# Mutating a minibinder against a bacterial Lon N-terminal domain-containing protein

The target was a bacterial Lon N-terminal domain-containing protein, or possibly one domain of it: MRRLPLFPLDVVLFPGELLPLHIFEPRYRRMVARCLDTDHRFGLIYHDSDRFGPFLMEEGRVGALAAIERHHGLDDGRSFILVKGMGRFAIHDGLESAEPYYEAVVAEYDDEPGPRKLTARRQASIDLFRAAVSALQRRSSASPDFDADKEVSFRLAAFVQVDPEWRQDLLEMRKEEARLARLDEIFEQVIAGRAPEAEE

The starting design was a 76-residue minibinder: SDEERLRLIARAEAILEMLEIVIEGGGANFKQYAKKAYDPVFEVYEKLKAATDDNMDEAIREAKRVFRNLPFFQKN

Folding the sequences together gives this model.
Amino acid sequence: MRRLPLFPLDVVLFPGELLPLHIFEPRYRRMVARCLDTDHRFGLIYHDSDRFGPFLMEEGRVGALAAIERHHGLDDGRSFILVKGMGRFAIHDGLESAEPYYEAVVAEYDDEPGPRKLTARRQASIDLFRAAVSALQRRSSASPDFDADKEVSFRLAAFVQVDPEWRQDLLEMRKEEARLARLDEIFEQVIAGRAPEAEE
Amino acid sequence: SDEERLRLIARAEAILEMLEIVIEGGGANFKQYAKKAYDPVFEVYEKLKAATDDNMDEAIREAKRVFRNLPFFQKN
Repeated sequence: MRRLPLFPLDVVLFPGELLPLHIFEPRYRRMVARCLDTDHRFGLIYHDSDRFGPFLMEEGRVGALAAIERHHGLDDGRSFILVKGMGRFAIHDGLESAEPYYEAVVAEYDDEPGPRKLTARRQASIDLFRAAVSALQRRSSASPDFDADKEVSFRLAAFVQVDPEWRQDLLEMRKEEARLARLDEIFEQVIAGRAPEAEE
Repeated sequence: SDEERLRLIARAEAILEMLEIVIEGGGANFKQYAKKAYDPVFEVYEKLKAATDDNMDEAIREAKRVFRNLPFFQKN
């Protein structure tokens, strides 16, 4: 477990995704400066205050461990940063901090131990993804390479345009098979949507 | 000044590099926002590079305004 600054925002960041952020609020300028002086890490946690009220550091909330990969300062103290999702965390305990930004004790949020081999299951979802892309474009286009010997569900999810609540639910799933099933549903709907006009 | 112009050119290049990384490495979810930010930054970058003594102050002011008002993914 470790102490981590938290940045509530109305987005969800999957492991491996890249997100550009403009840091303009004084409290988050201070958070980023502290991160740059330490290990370049903060917690990005999904929250929509308009829908859910004030952000609360409740035990068990899941967020993304973000690494600052690029930083460029602006003349007035604001900055533009590029962050990469490094993994997930769960809040263990919110901290009362002298800093103007949120801090919590967090634990790594890992997948449950799974089957020895998922290569074929992953390949099935990769194949559905490629079929769905083909159905939308009606011609082959360049697609990323996927390695079915490694976790692929968050990489596949990065290519699906969906609401943050769907993405948060996926982030909270501790079994890759469950995430792949959710993705398969989307890919199958896309493929099926291309077929219906053939009926008379 | 020309020193300030050169600093702003370097800044635009850094931002454009970050945005290109998102656009090219991208999933669908953040690519749209990176694309929205790209054109305004590229426009002021080109104006800064082409600036002369007669229009340098205006190019500098415009670039500063763009960087302050960059559209970012979901800030609220």

The site lay mainly along the target's strands, where hydrophobic Leu19, Pro20, Phe80 and Leu82 sat among polar Glu17, His22, Arg70 and His72. Binder helix 1 covered target Pro20 and the stretch from Arg70 to Leu82. The start of helix 2 reached target Glu17, Leu19 and Ala158, and the binder's C-terminal loop met target Val11, Leu19, Leu21 and His22.

All structures and effects on binding described here were computed by a prediction model, not measured in a laboratory. Below, residues belong to the binder unless marked as the target's, and the current lead is the best design up to that round.

Round 1. The predicted change in binding for Phe30→Gly, in helix 2, was a large increase over the starting design. The phenylalanine had rested against target Glu17 and Leu19, whereas glycine only grazed that strand. Neighbouring Asn29 left target Val160 and Arg167 for target Val11 and the Val12 backbone, and Tyr33 reached target Phe80. The bulky ring may have kept helix 2 from settling into a better position. This variant became the current lead.

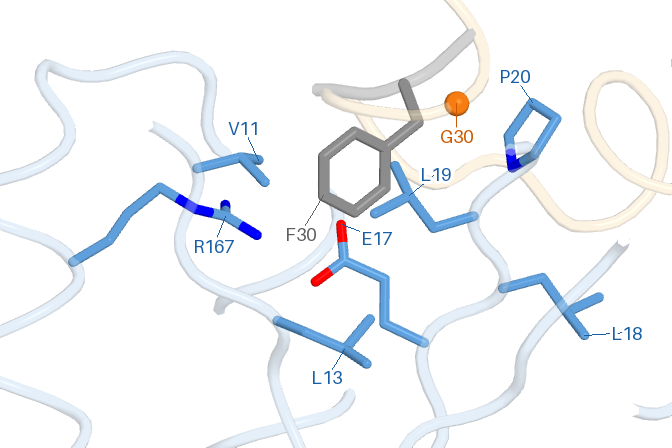
Phe30→Gly near target Glu17, Leu18, Leu19 and Pro20, with the old side chain in gray, the new one in orange and target residues in blue. In every panel, a dashed line is a polar contact in that particular model; the discussion ignores those that don't recur across predictions.

Round 2. The binder bearing Phe73→Leu was predicted to fall far short of the current lead. In the C-terminal loop, phenylalanine had spanned target Leu9, Val11, Leu19 and Leu21, of which leucine kept only Val11. Both side chains are hydrophobic, so the likely problem was that leucine was too small to cover this patch. Phe73 stayed.

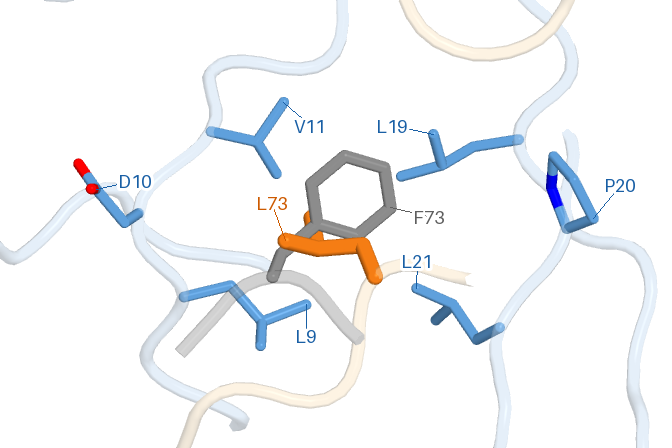
Phe73→Leu with target Leu9, Val11, Leu19 and Leu21.

Round 3. Modelling Arg68→Glu, in helix 3, suggested poorer binding. Arginine had lain against target Arg78, and glutamate turned that like-charge pairing into a salt bridge. However, Leu19 and Tyr33 both lost contact with target Phe80. The new ion pair perhaps could not repay the disturbed hydrophobic packing, and Arg68 was kept.

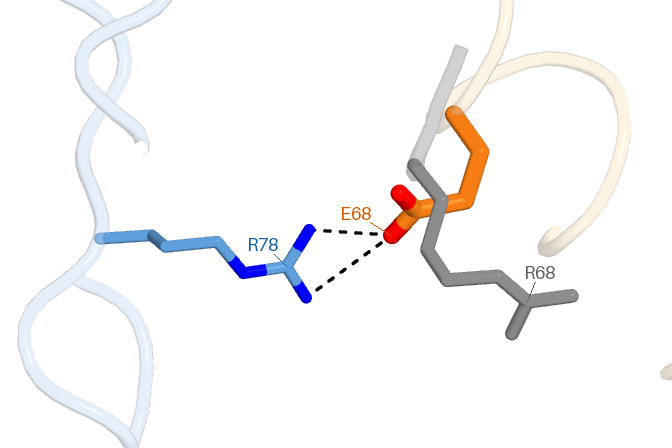
Arg68→Glu beside target Arg78.

Round 4. For Ala28→Ser + Pro71→Lys, computed binding dropped sharply. In helix 2, serine preserved the backbone hydrogen bond with target Ala158 and added a bond to the backbone of target Val160. In the loop, proline had brushed target His22, while lysine found no lasting partner. Losing proline's rigidity may have loosened the loop, but the two effects could not be separated. Neither mutation was retained.

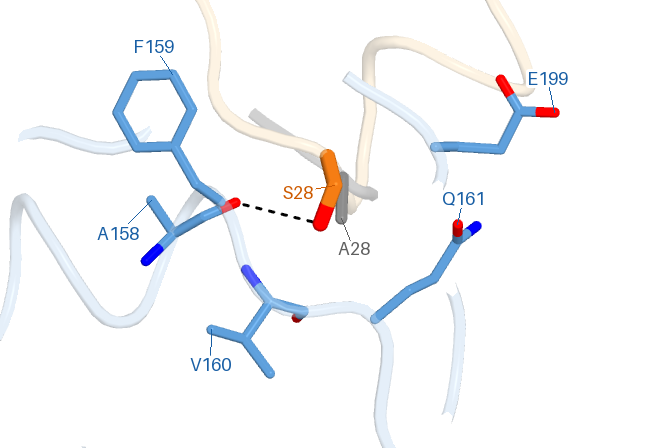
Ala28→Ser with target Ala158, Phe159, Val160 and Gln161.

Round 5. The design carrying Ile15→Arg + Leu70→Val did much worse than the current lead in the prediction. Arginine in helix 1 still touched target Phe80, as isoleucine had. In the loop, leucine had pressed against target His22 and Phe80, with a backbone hydrogen bond to the histidine, but the shorter valine scarcely reached either. Charge near a hydrophobic surface, lost reach or both could have been responsible. The pair was dropped.

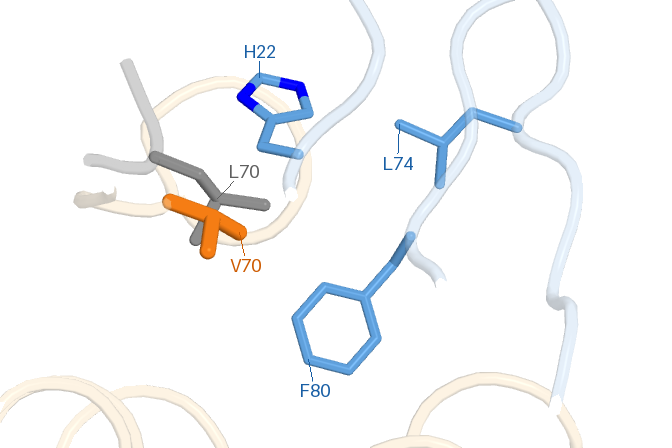
Leu70→Val with target His22, Leu74 and Phe80.

Round 6. Evaluating Gly27→Val, in the turn before helix 2, pointed to much weaker predicted binding. Glycine had only skimmed target Ala158, while valine contacted target Glu17, Ala158 and Phe159. Meanwhile, Asn29 lost target Val11 and Tyr33 lost target Pro20. Glycine permits backbone angles that valine resists, so a distorted turn may have outweighed the added contacts. Gly27 remained.

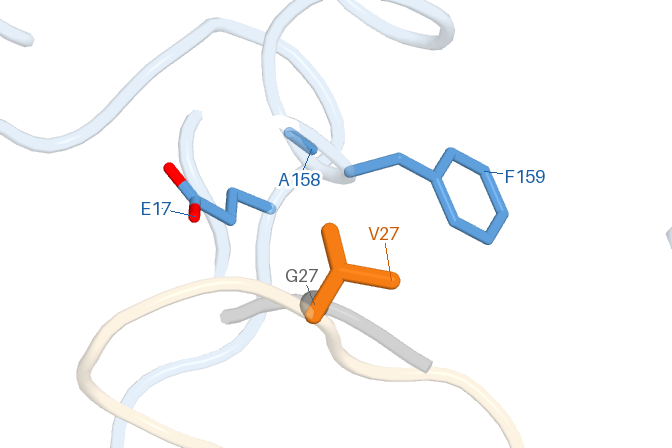
Gly27→Val near target Glu17, Ala158 and Phe159.

Round 7. The modelled effect of Gln74→Met was a large decrease in binding. This loop glutamine had leaned on target Leu9 and made a backbone hydrogen bond to target Asp10. Methionine lost the bond and hardly touched the leucine. Since methionine has the same backbone groups, the polar side chain may have helped position the loop. The current lead was unchanged.

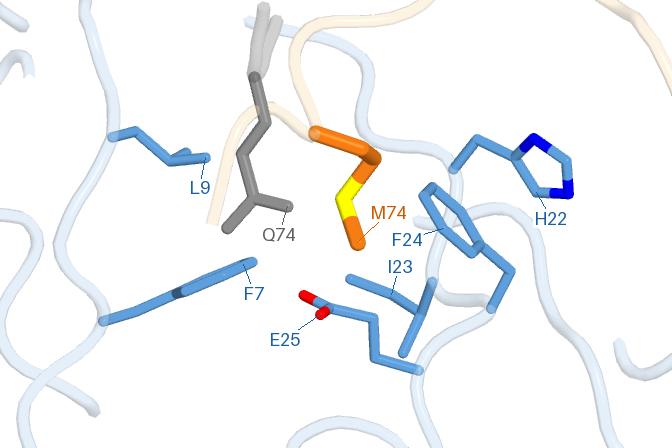
Gln74→Met near target Phe7, Leu9, Phe24 and Glu25, with the old binder laid onto the new pose.

Round 8. The binder with Ile21→Glu + Gln74→Met was predicted to trail the current lead by a wide margin. Glu21 in helix 1 kept isoleucine's contact with target Leu82 and added a salt bridge to target Arg70, but Met18 and Leu19 came away from target Phe80. Met74 again lost the bond to target Asp10. Because Gln74→Met alone had already been very costly, the result said little about Glu21. Both were discarded.

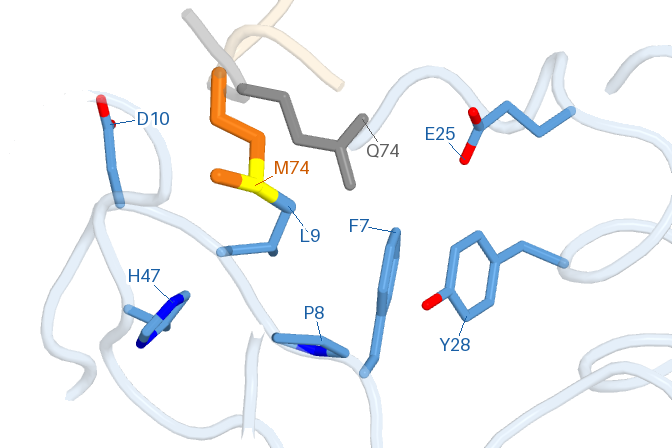
Gln74→Met with target Phe7, Leu9, Asp10 and Glu25.

Round 9. Calculations on Gly27→Met + Asn29→Asp suggested far poorer binding. Methionine added bulk in the turn, against target Glu17 and Ala158. Asn29 had touched target Val11 and hydrogen-bonded to target Glu17 and the Val12 backbone, and aspartate exchanged all this for a salt bridge with target Arg167. Aspartate lacks asparagine's side-chain hydrogen-bond donor, which may have mattered, although replacing Gly27 was also suspect. Neither was carried forward.

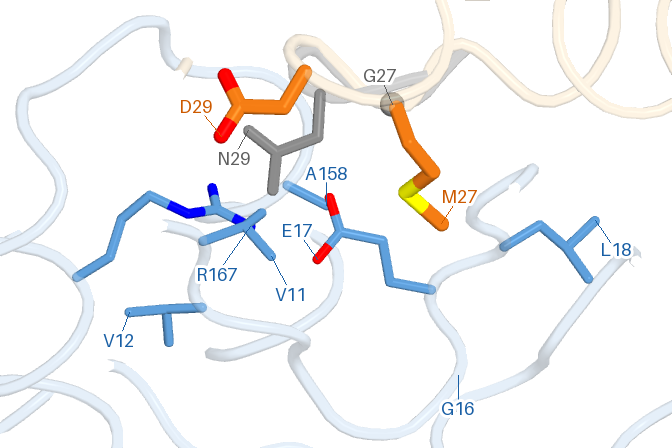
Gly27→Met + Asn29→Asp among target Val11, Val12, Glu17, Ala158 and Arg167.

Round 10. With Val22→Ala, in helix 1, predicted binding decreased. Alanine still met target Pro20, but Leu19 and Tyr33 lost target Phe80, and Leu70 no longer rested on target His22. Valine's larger hydrophobic side chain probably supported the surrounding packing, and it was kept.

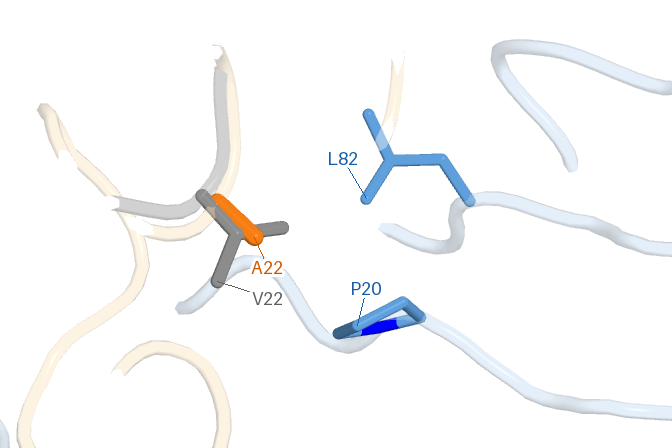
Val22→Ala beside target Pro20 and Leu82.

Round 11. The binder bearing Met18→Ile was predicted to outperform the current lead. From helix 1, methionine had contacted target Arg70, His71, His72 and Phe80. Isoleucine gave up target His71 and gained target Leu82, while Arg7 formed a salt bridge with target Asp75. The branched, less flexible side chain may have fitted the hydrophobic strand surface more snugly. Ile18 joined Gly30 in the current lead.

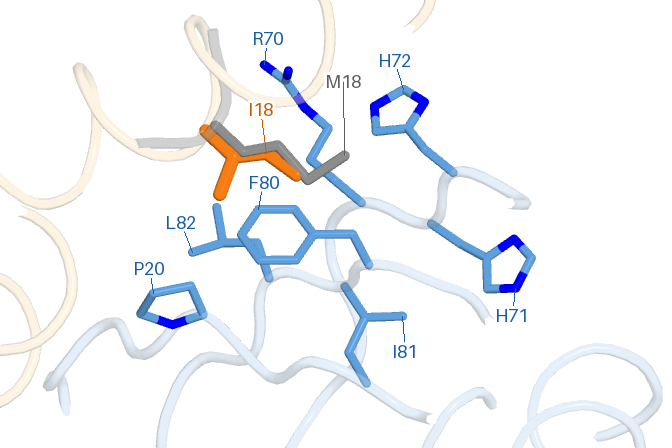
Met18→Ile with target Arg70, His72, Phe80 and Leu82.

Round 12. Modelling Val22→Glu indicated weaker binding. Glutamate retained valine's contact with target Pro20 and also reached target Leu18, but Ile18 lost target His72 and Ile21 lost target Leu82. A carboxylate is costly to strip of water on a nonpolar surface. Together with the alanine result, this suggested that position 22 needed both bulk and hydrophobicity. Val22 stayed.

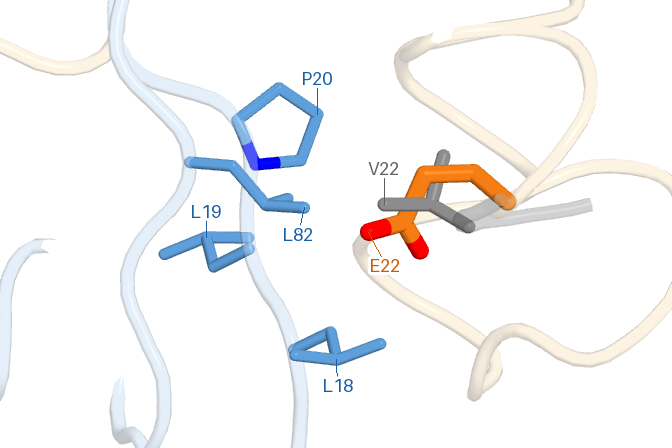
Val22→Glu near target Leu18, Leu19, Pro20 and Leu82.

Round 13. For Glu17→Asp, in helix 1, computed binding was essentially unchanged. Glutamate had formed a salt bridge with target Arg70, whereas the shorter aspartate made no persistent contact. The bridge apparently contributed little, as is common when water competes for both charges. The current lead kept Glu17.

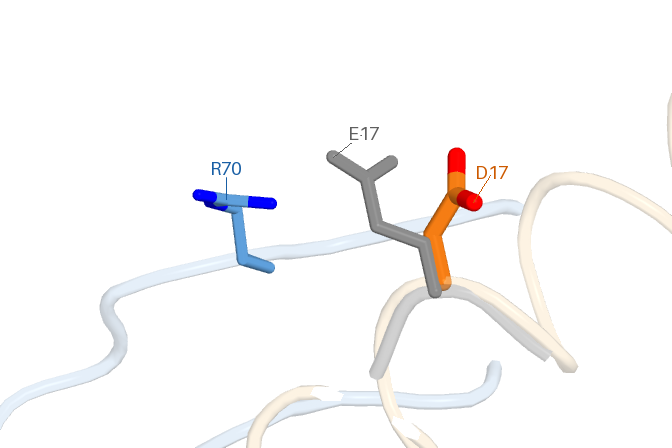
Glu17→Asp beside target Arg70.

Round 14. The design with Pro71→Leu + Asn76→Tyr fell well behind the current lead, with a large predicted loss. Leucine lay against target His22 and Phe24, where proline had made only glancing contact. At the C-terminus, tyrosine rested on target Leu9 and Asp10 but gave up Asn76's hydrogen bonds to target Pro8 and Arg27. Phe73 also lost target Leu9. Either mutation could have reshaped the loop, and both were set aside.

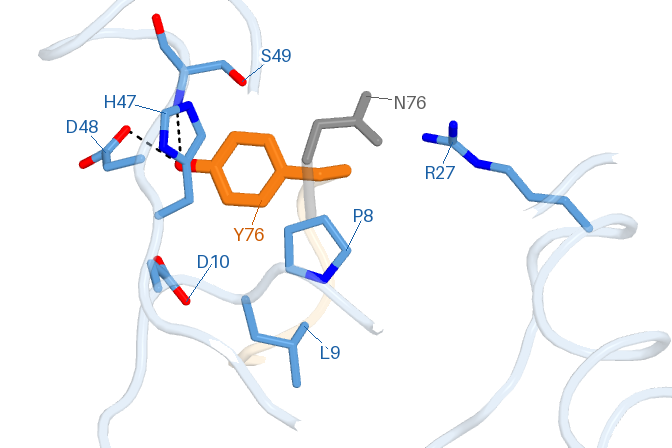
Asn76→Tyr with target Pro8, Leu9, Asp10 and Arg27.

Round 15. The prediction for Arg11→Asp + Phe72→Ser suggested better binding. In helix 1, arginine had bonded to target Asp75 and the Gly73 backbone. Aspartate instead hydrogen-bonded to target His72, while keeping contact with target Leu74. Serine still touched target Phe24, as phenylalanine had, but the backbone bond with target Asp10 passed from Gln74 to Phe73, and Gln74 gained target Phe7 and Leu9. The benefit could have come from the new hydrogen bond, a resettled loop or both. The pair entered the current lead.

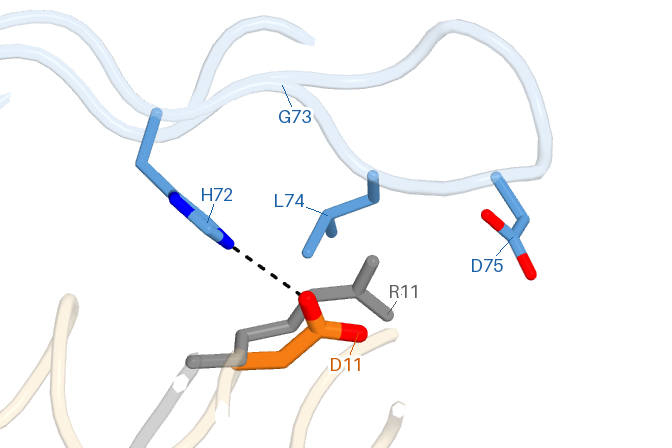
Arg11→Asp with target His72, Gly73, Leu74 and Asp75.

The best design overall carried Arg11→Asp + Met18→Ile + Phe30→Gly + Phe72→Ser, had a confidently modelled interface and was predicted to bind far better than the start: SDEERLRLIADAEAILEILEIVIEGGGANGKQYAKKAYDPVFEVYEKLKAATDDNMDEAIREAKRVFRNLPSFQKN

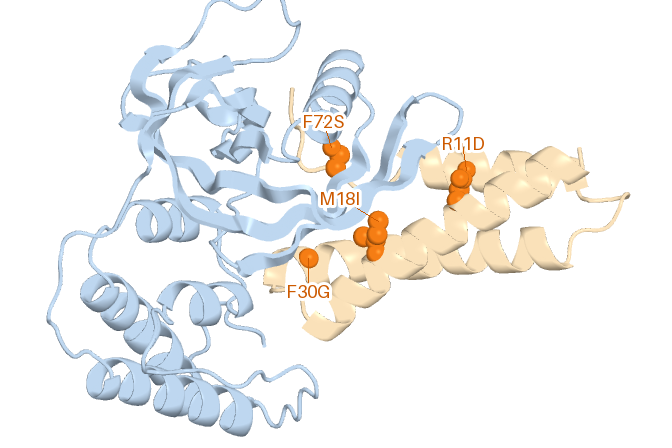
The whole final complex, with the target in pale blue, the binder in pale orange and side chains that differ from the start as orange spheres.

For this target, the predictions favored well-fitted hydrophobic side chains on two patches. Ile15, Ile18, Leu19, Ile21, Val22, Tyr33 and Leu70 covered the surface around target Pro20, Phe80 and Leu82, with branched nonpolar residues preferred at positions 18 and 22. The large aromatic ring of Phe73 covered target Leu9, Val11, Leu19 and Leu21. Around these patches, the favored designs had glycine at positions 27 and 30, Asn29 bonded to the target backbone, and polar Gln74 beside target Glu25. Asp11 and Ser72 were supported only as a pair.

The predictions argued against shrinking Phe73 or Val22, charging position 22, adding bulk at 27 or 30, and putting methionine at 74. Replacing Pro71 also looked risky, though it was never tested alone. New salt bridges did not rescue designs that lost contacts elsewhere, so the models favored preserving hydrophobic fit and loop shape over adding charge pairs.